The target is an RNA-binding S4 domain-containing protein from Sphingobacteriaceae, possibly just one domain of it.

Target sequence: MQTFTLKGEFIQMIQLLKVMNWVEHGAMAQWVVEEGLVKYNGEVDLRKRLKVKVGDIVEFDGNKVKII

Its binding site centres on a helical surface. Target residues Met28, Trp31 and Val32, with Leu37 in a loop, offer nonpolar side chains, while Glu24, Glu34, Glu35 and Asp61 carry negative charge.

The starting design is a 93-residue minibinder: MTDEDLIDFLLQIFERQYGLSPRAVEVARRIIRRALAIPLSELDAFLDRERDRVLSADFSPRDLEGFRKARRVGSRILQRYRENKAAEAAAAQ

It meets the target through its first residue and helices 1 and 4. All structures and binding outcomes here are predicted by computation, and none has been measured. Every mutation is in the binder, and each round is built on and compared with the best design so far.

Q: In round 1, how is the thermodynamic favourability of binding affected by M1L and R80Y?

A: It is predicted to go down. In the starting design, Met1 rests against target His25, Met28 and Trp31, while binder Arg80 lies against target Trp31 and forms salt bridges to Glu34 and Glu35. The variant cannot be placed reliably on the target. Tyrosine's lack of positive charge is a plausible cause, though leucine may contribute. Neither mutation is kept.

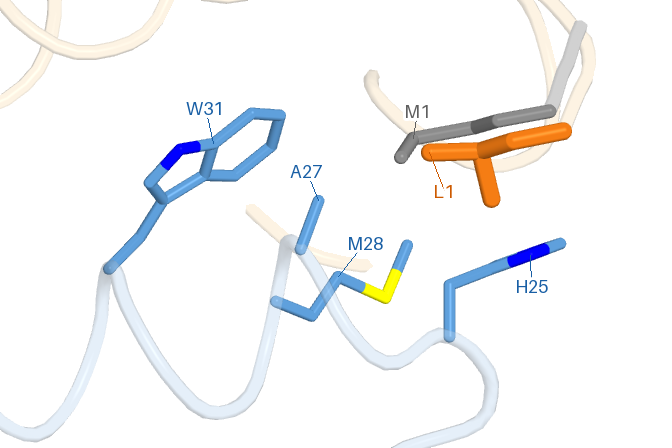
M1L laid onto the earlier design's pose, with the old side chain gray, the new one orange, and target His25, Met28 and Trp31 blue. These views use one predicted model apiece and draw its polar contacts as dashes; a bond that most other predictions lack is treated as absent in the text.

Q: In round 2, is complex formation favoured or disfavoured by D8R and R80K?

A: Favoured, according to the prediction. Binder Asp8, in helix 1, has no lasting contact, whereas the longer, positive Arg8 forms a salt bridge with target Glu24. In helix 4, Lys80 preserves arginine's contacts, and elsewhere binder Gln17 now nestles against target Asp61. The new charge pair probably helps, although neither mutation is tested alone. Both are carried forward.

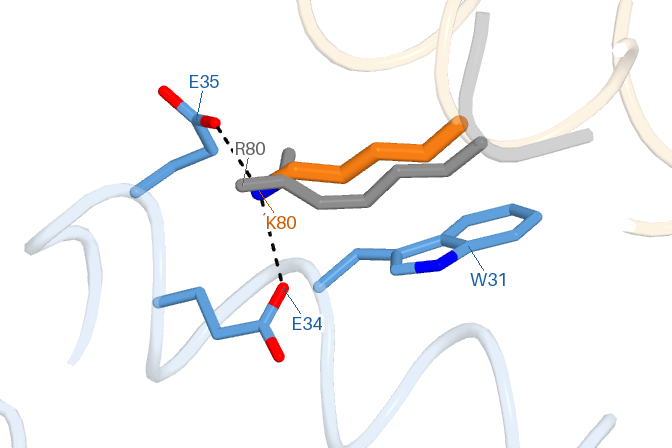
R80K beside target Trp31, Glu34 and Glu35.

Q: In round 3, would R8E and Q12V tighten or loosen the grip on the target?

A: They are expected to loosen it. Binder Glu8 gives up the salt bridge to target Glu24, whose charge it now shares. Binder position 12 only grazes target Asp61 as either glutamine or valine, and binder Gln17 loses its packing there. The charge reversal seems the likelier cause, and both mutations are dropped.

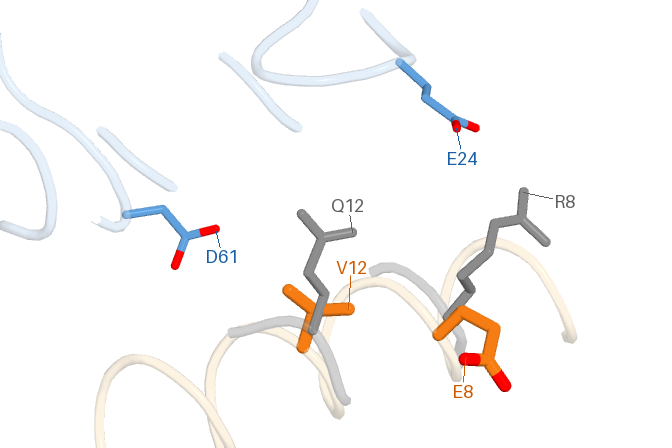
Q12V and R8E with target Glu24 and Asp61.

Q: In round 4, is the variant with R8A and K80Y predicted to bind more strongly?

A: No, it is predicted to bind far more weakly. Neutral side chains replace binder Arg8, the partner of target Glu24, and binder Lys80, the partner of target Glu34 and Glu35. No dependable complex emerges, so blaming the lost charges is an inference. The best design so far stands.

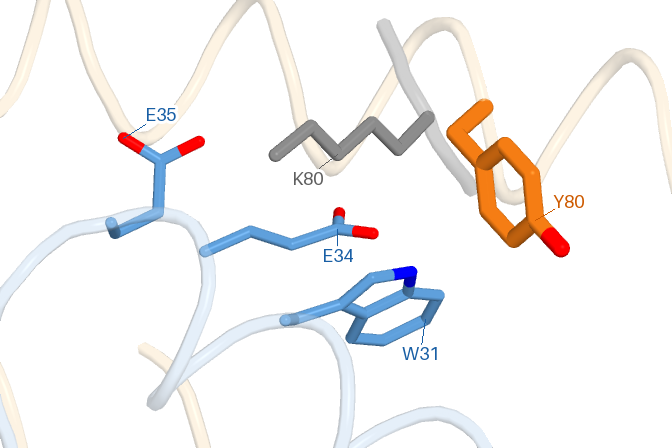
K80Y with target Trp31, Glu34 and Glu35.

Q: In round 5, what is the binding consequence of Y18F?

A: Enhanced predicted binding. Binder Tyr18, in helix 1, only brushes target Leu37, but Phe18 packs against it. Removing the polar hydroxyl presumably lets the ring settle more comfortably against the nonpolar leucine. This lone mutation earns the credit and is kept.

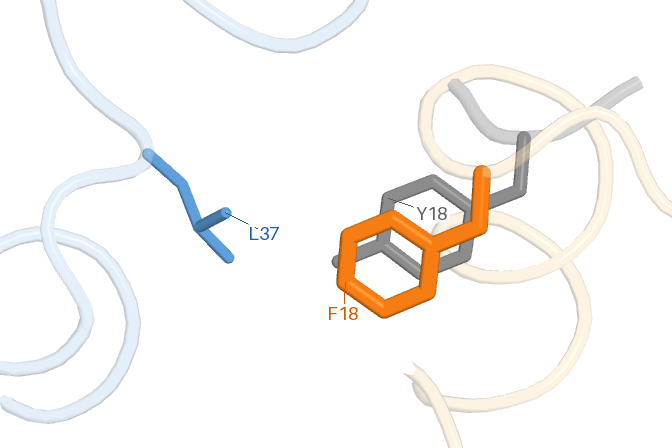
Y18F beside target Leu37.

Q: In round 6, which word fits binding with I77F and Y81I: stronger or weaker?

A: Weaker, by a large predicted margin. Binder Ile77 and Tyr81, a turn apart in helix 4, both press against target Trp31, and Ile77 also meets target Glu35. The variant's placement is uncertain. Both positions remain largely hydrophobic, which suggests that side-chain shape matters around the tryptophan. The pair is discarded.

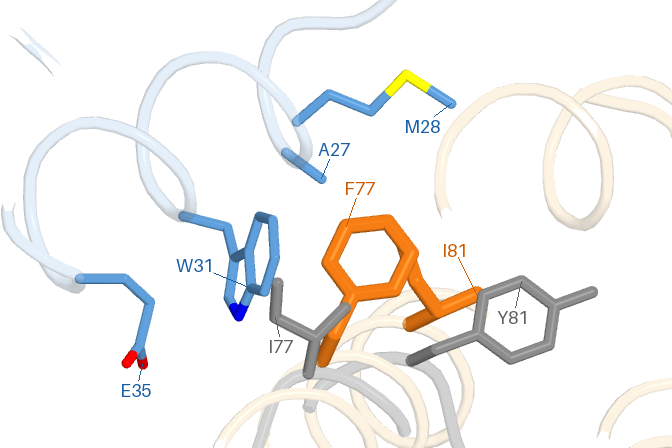
I77F and Y81I with target Ala27, Met28, Trp31 and Glu35.

Q: In round 7, how do F9E and R76K affect the favourability of binding?

A: It falls sharply in the prediction. Binder Phe9, in helix 1, covers target Met28 and Val32, and binder Arg76, in helix 4, forms a salt bridge with target Glu35. The variant yields no trustworthy arrangement. Lysine retains the positive charge, so placing glutamate on a nonpolar patch is the more probable liability. Neither is retained.

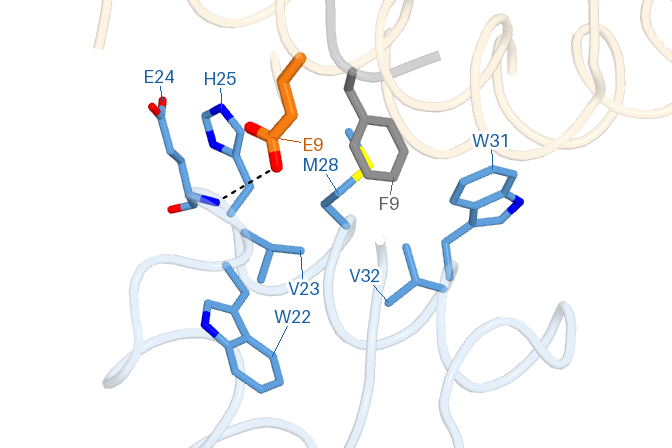
F9E among target Glu24, Met28, Trp31 and Val32.

Q: In round 8, do F9W and R16E favour or disfavour complex formation?

A: They strongly disfavour it, as modelled. Tryptophan adds bulk where binder Phe9 meets target Met28 and Val32. Glutamate reverses the charge of binder Arg16, which reaches from helix 1 to form a salt bridge with target Asp61. Crowding, repulsion or both could be responsible, but there is no reliable complex to inspect. Both are set aside.

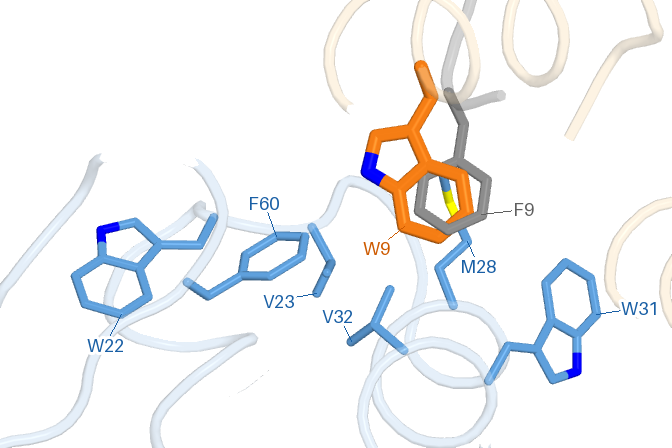
F9W among target Met28, Trp31, Val32 and Phe60.

Q: In round 9, would M1F tighten or loosen the binder's hold?

A: It is predicted to loosen it greatly. From the binder's opening loop, Phe1 touches target His25, Met28 and Trp31 just as methionine does, but binder Phe18 loses its packing against target Leu37. Perhaps the rigid ring shifts the binder where flexible methionine can adapt. Met1 stays.

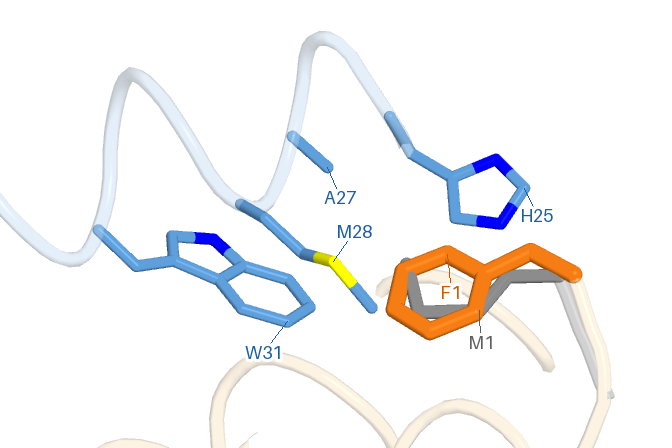
M1F beside target His25, Met28 and Trp31.

Q: In round 10, is the variant with R8E and K80I expected to bind more strongly?

A: No, its computed binding is much weaker. Binder Glu8 loses the salt bridge to target Glu24, and binder Ile80 still lies against target Trp31 but cannot pair with Glu34 or Glu35. Binder Leu6 and Phe9 gain packing against that tryptophan, which apparently does not compensate for the missing charge pairs. Arg8 and Lys80 remain.

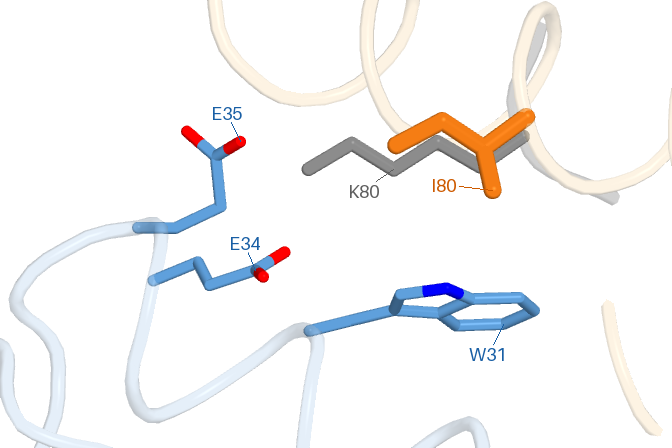
K80I with target Trp31, Glu34 and Glu35.

Q: In round 11, how would you summarise the effect of Q17L and R76Y?

A: Greatly reduced predicted binding. In helix 1, Leu17 keeps glutamine's contacts with target Leu37 and Asp61. Binder Tyr76 trades the salt bridge to target Glu35 for a hydrogen bond to Glu34 and lies against both. Nearby, binder Lys80 loses its salt bridges and Ile77 parts from target Glu35. New contacts, from binder Arg72 to target Glu35 and binder Ile13 to target Phe60, seem unable to offset this disruption. The variant is dropped.

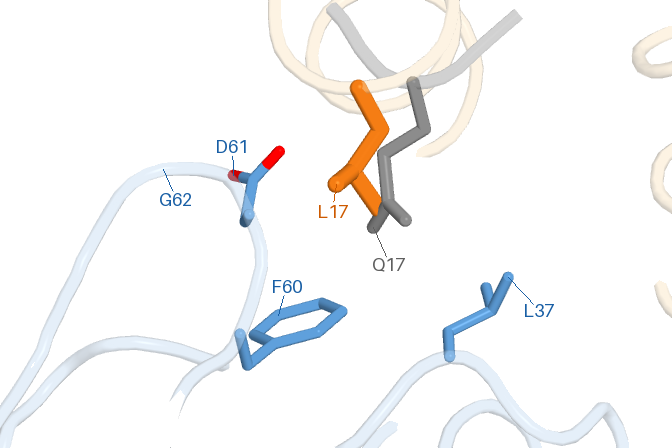
Q17L with target Leu37, Phe60 and Asp61.

Q: In round 12, is binding stronger or weaker with R76G and Y81R?

A: Far weaker, in the prediction. Glycine removes the side chain that pairs with target Glu35 and may destabilise helix 4, while arginine replaces an aromatic neighbour of target Trp31. Either could explain why no well-defined complex appears. Neither goes forward.

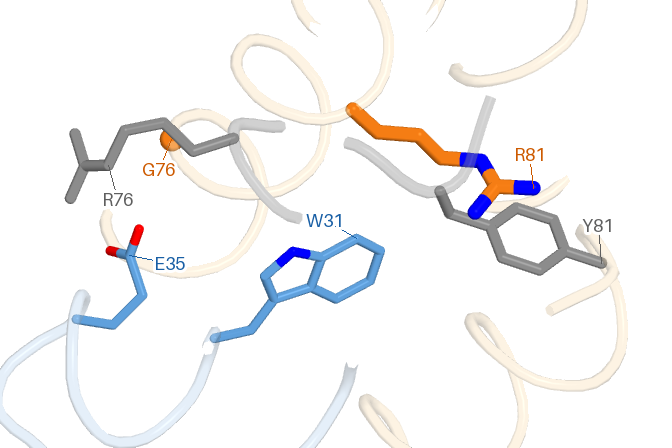
R76G and Y81R with target Trp31 and Glu35.

Q: In round 13, what happens to the favourability of binding with F9I and I77W?

A: It is computed to drop steeply. Isoleucine removes the ring over target Met28 and Val32, and tryptophan may crowd target Trp31 and Glu35. The variant's contacts cannot be assigned with confidence. As in round 6, a ring at binder position 77 accompanies a large loss without being isolated as its cause. Both mutations are rejected.

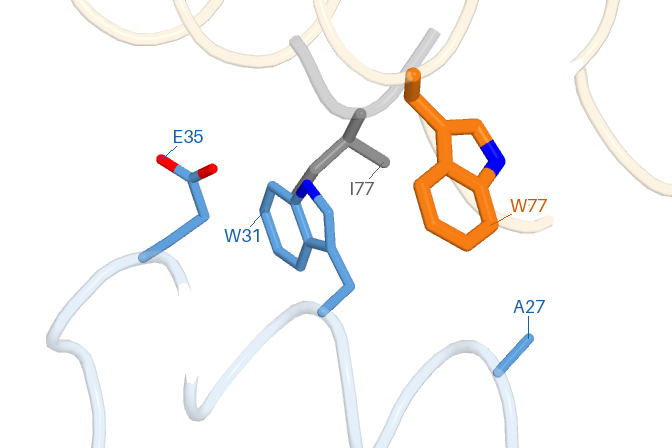
I77W beside target Ala27, Trp31 and Glu35.

Q: In round 14, is complex formation favoured or disfavoured by M1P?

A: Heavily disfavoured, by prediction. Binder Pro1 keeps contact with target His25 and Met28 but no longer reaches Trp31. Together with round 9, this suggests that the position needs both length and flexibility. Methionine is retained.

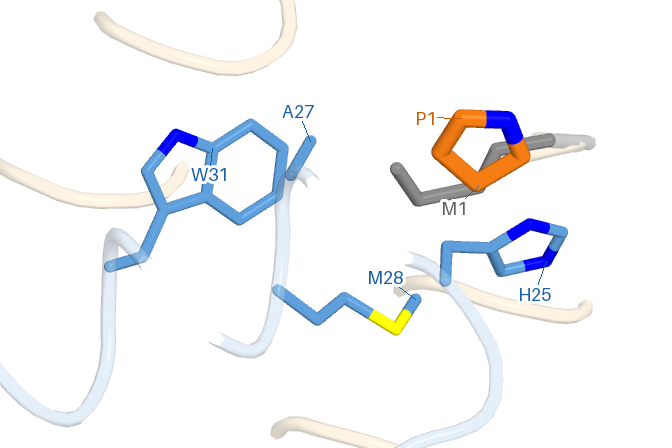
M1P with target His25, Met28 and Trp31.

Q: In round 15, would R71H and N84M tighten or loosen the grip?

A: They are predicted to tighten it. Both lie in helix 4, where position 71 makes no sustained target contact before or after. Binder Asn84 only skims target Ala27 and Trp31, whereas the longer, nonpolar Met84 settles against Trp31. That packing is the likelier source of the gain, though R71H could contribute. Both join the best design so far.

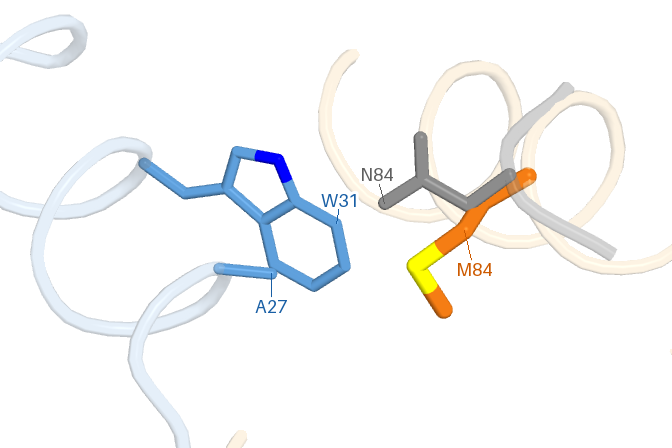
N84M beside target Ala27 and Trp31.

Q: In round 16, is the variant with F9W and I77V predicted to bind more strongly?

A: No, its modelled binding is far weaker. Binder Trp9 keeps contact with target Met28 and Val32 and adds Trp31, while the shorter binder Val77 still meets target Trp31 but loses Glu35. The larger ring may fit awkwardly, or valine may leave a gap. Phe9 and Ile77 stay.

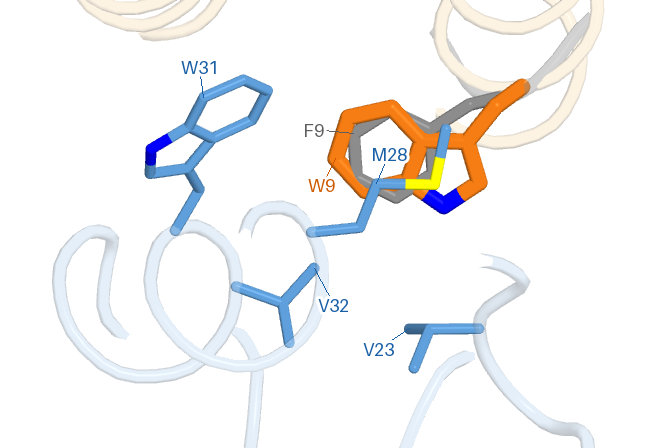
F9W with target Val23, Met28, Trp31 and Val32.

Q: In round 17, what is the binding consequence of L6V?

A: Essentially unaltered predicted binding. Binder Leu6, in helix 1, makes only glancing contact with target Met28 and Trp31, and Val6 still brushes Met28. There is presumably little to lose here. Leu6 is left in place.

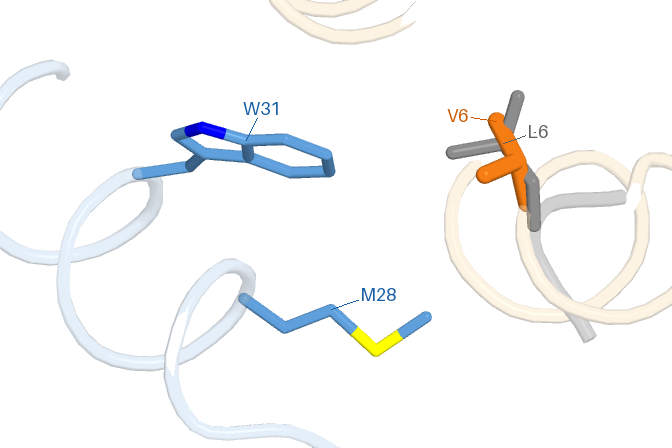
L6V beside target Met28 and Trp31.

Q: In round 18, which word describes binding with M84L: stronger or weaker?

A: Neither; it is predicted to be about equal. Binder Leu84 rests against target Trp31 as methionine does, suggesting that either medium-sized nonpolar side chain serves. Met84 is kept.

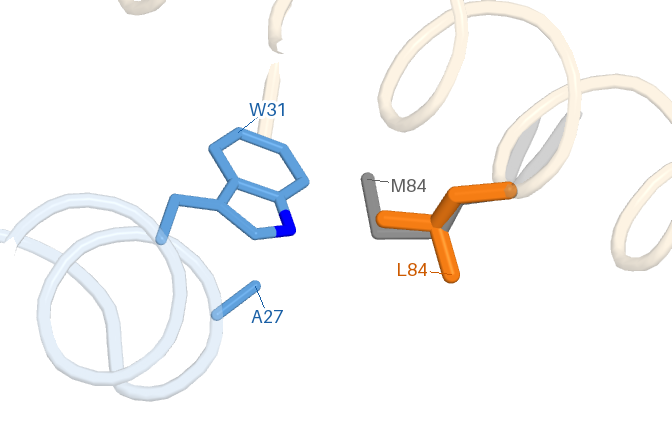
M84L beside target Ala27 and Trp31.

The best design overall comes from round 15 and carries D8R, Y18F, R71H, R80K and N84M. It is predicted to bind far better than the starting design, with a confidently modelled interface.

Final sequence: MTDEDLIRFLLQIFERQFGLSPRAVEVARRIIRRALAIPLSELDAFLDRERDRVLSADFSPRDLEGFRKAHRVGSRILQKYREMKAAEAAAAQ

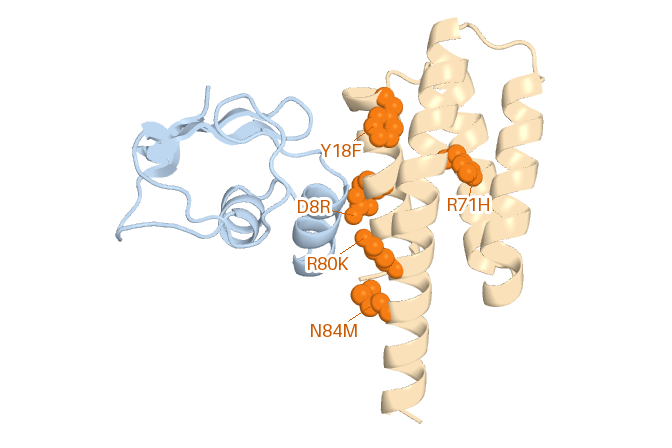
The whole final complex, with the target pale blue, the binder pale orange, and side chains that differ from the start as orange spheres.

The predictions favour a binder that combines closely fitted nonpolar contacts with positive charges facing the target's acids. They prefer flexible Met1 against target His25, Met28 and Trp31, binder Phe9 over target Met28 and Val32, and binder Phe18 joining Ile13 at target Leu37. Helix 4 does best presenting Ile77, Tyr81 and either methionine or leucine at position 84 to target Trp31. The preferred charge pairs link binder Arg8 to target Glu24, binder Arg16 to target Asp61, binder Arg76 to target Glu35, and lysine or arginine at binder position 80 to target Glu34 and Glu35.

The predictions disfavour phenylalanine or proline at binder position 1. With less certainty about each position, because those mutations come in pairs, they also argue against neutralising or reversing the interface's positive charges and against reshaping binder positions 9, 77 and 81, even with other hydrophobic residues.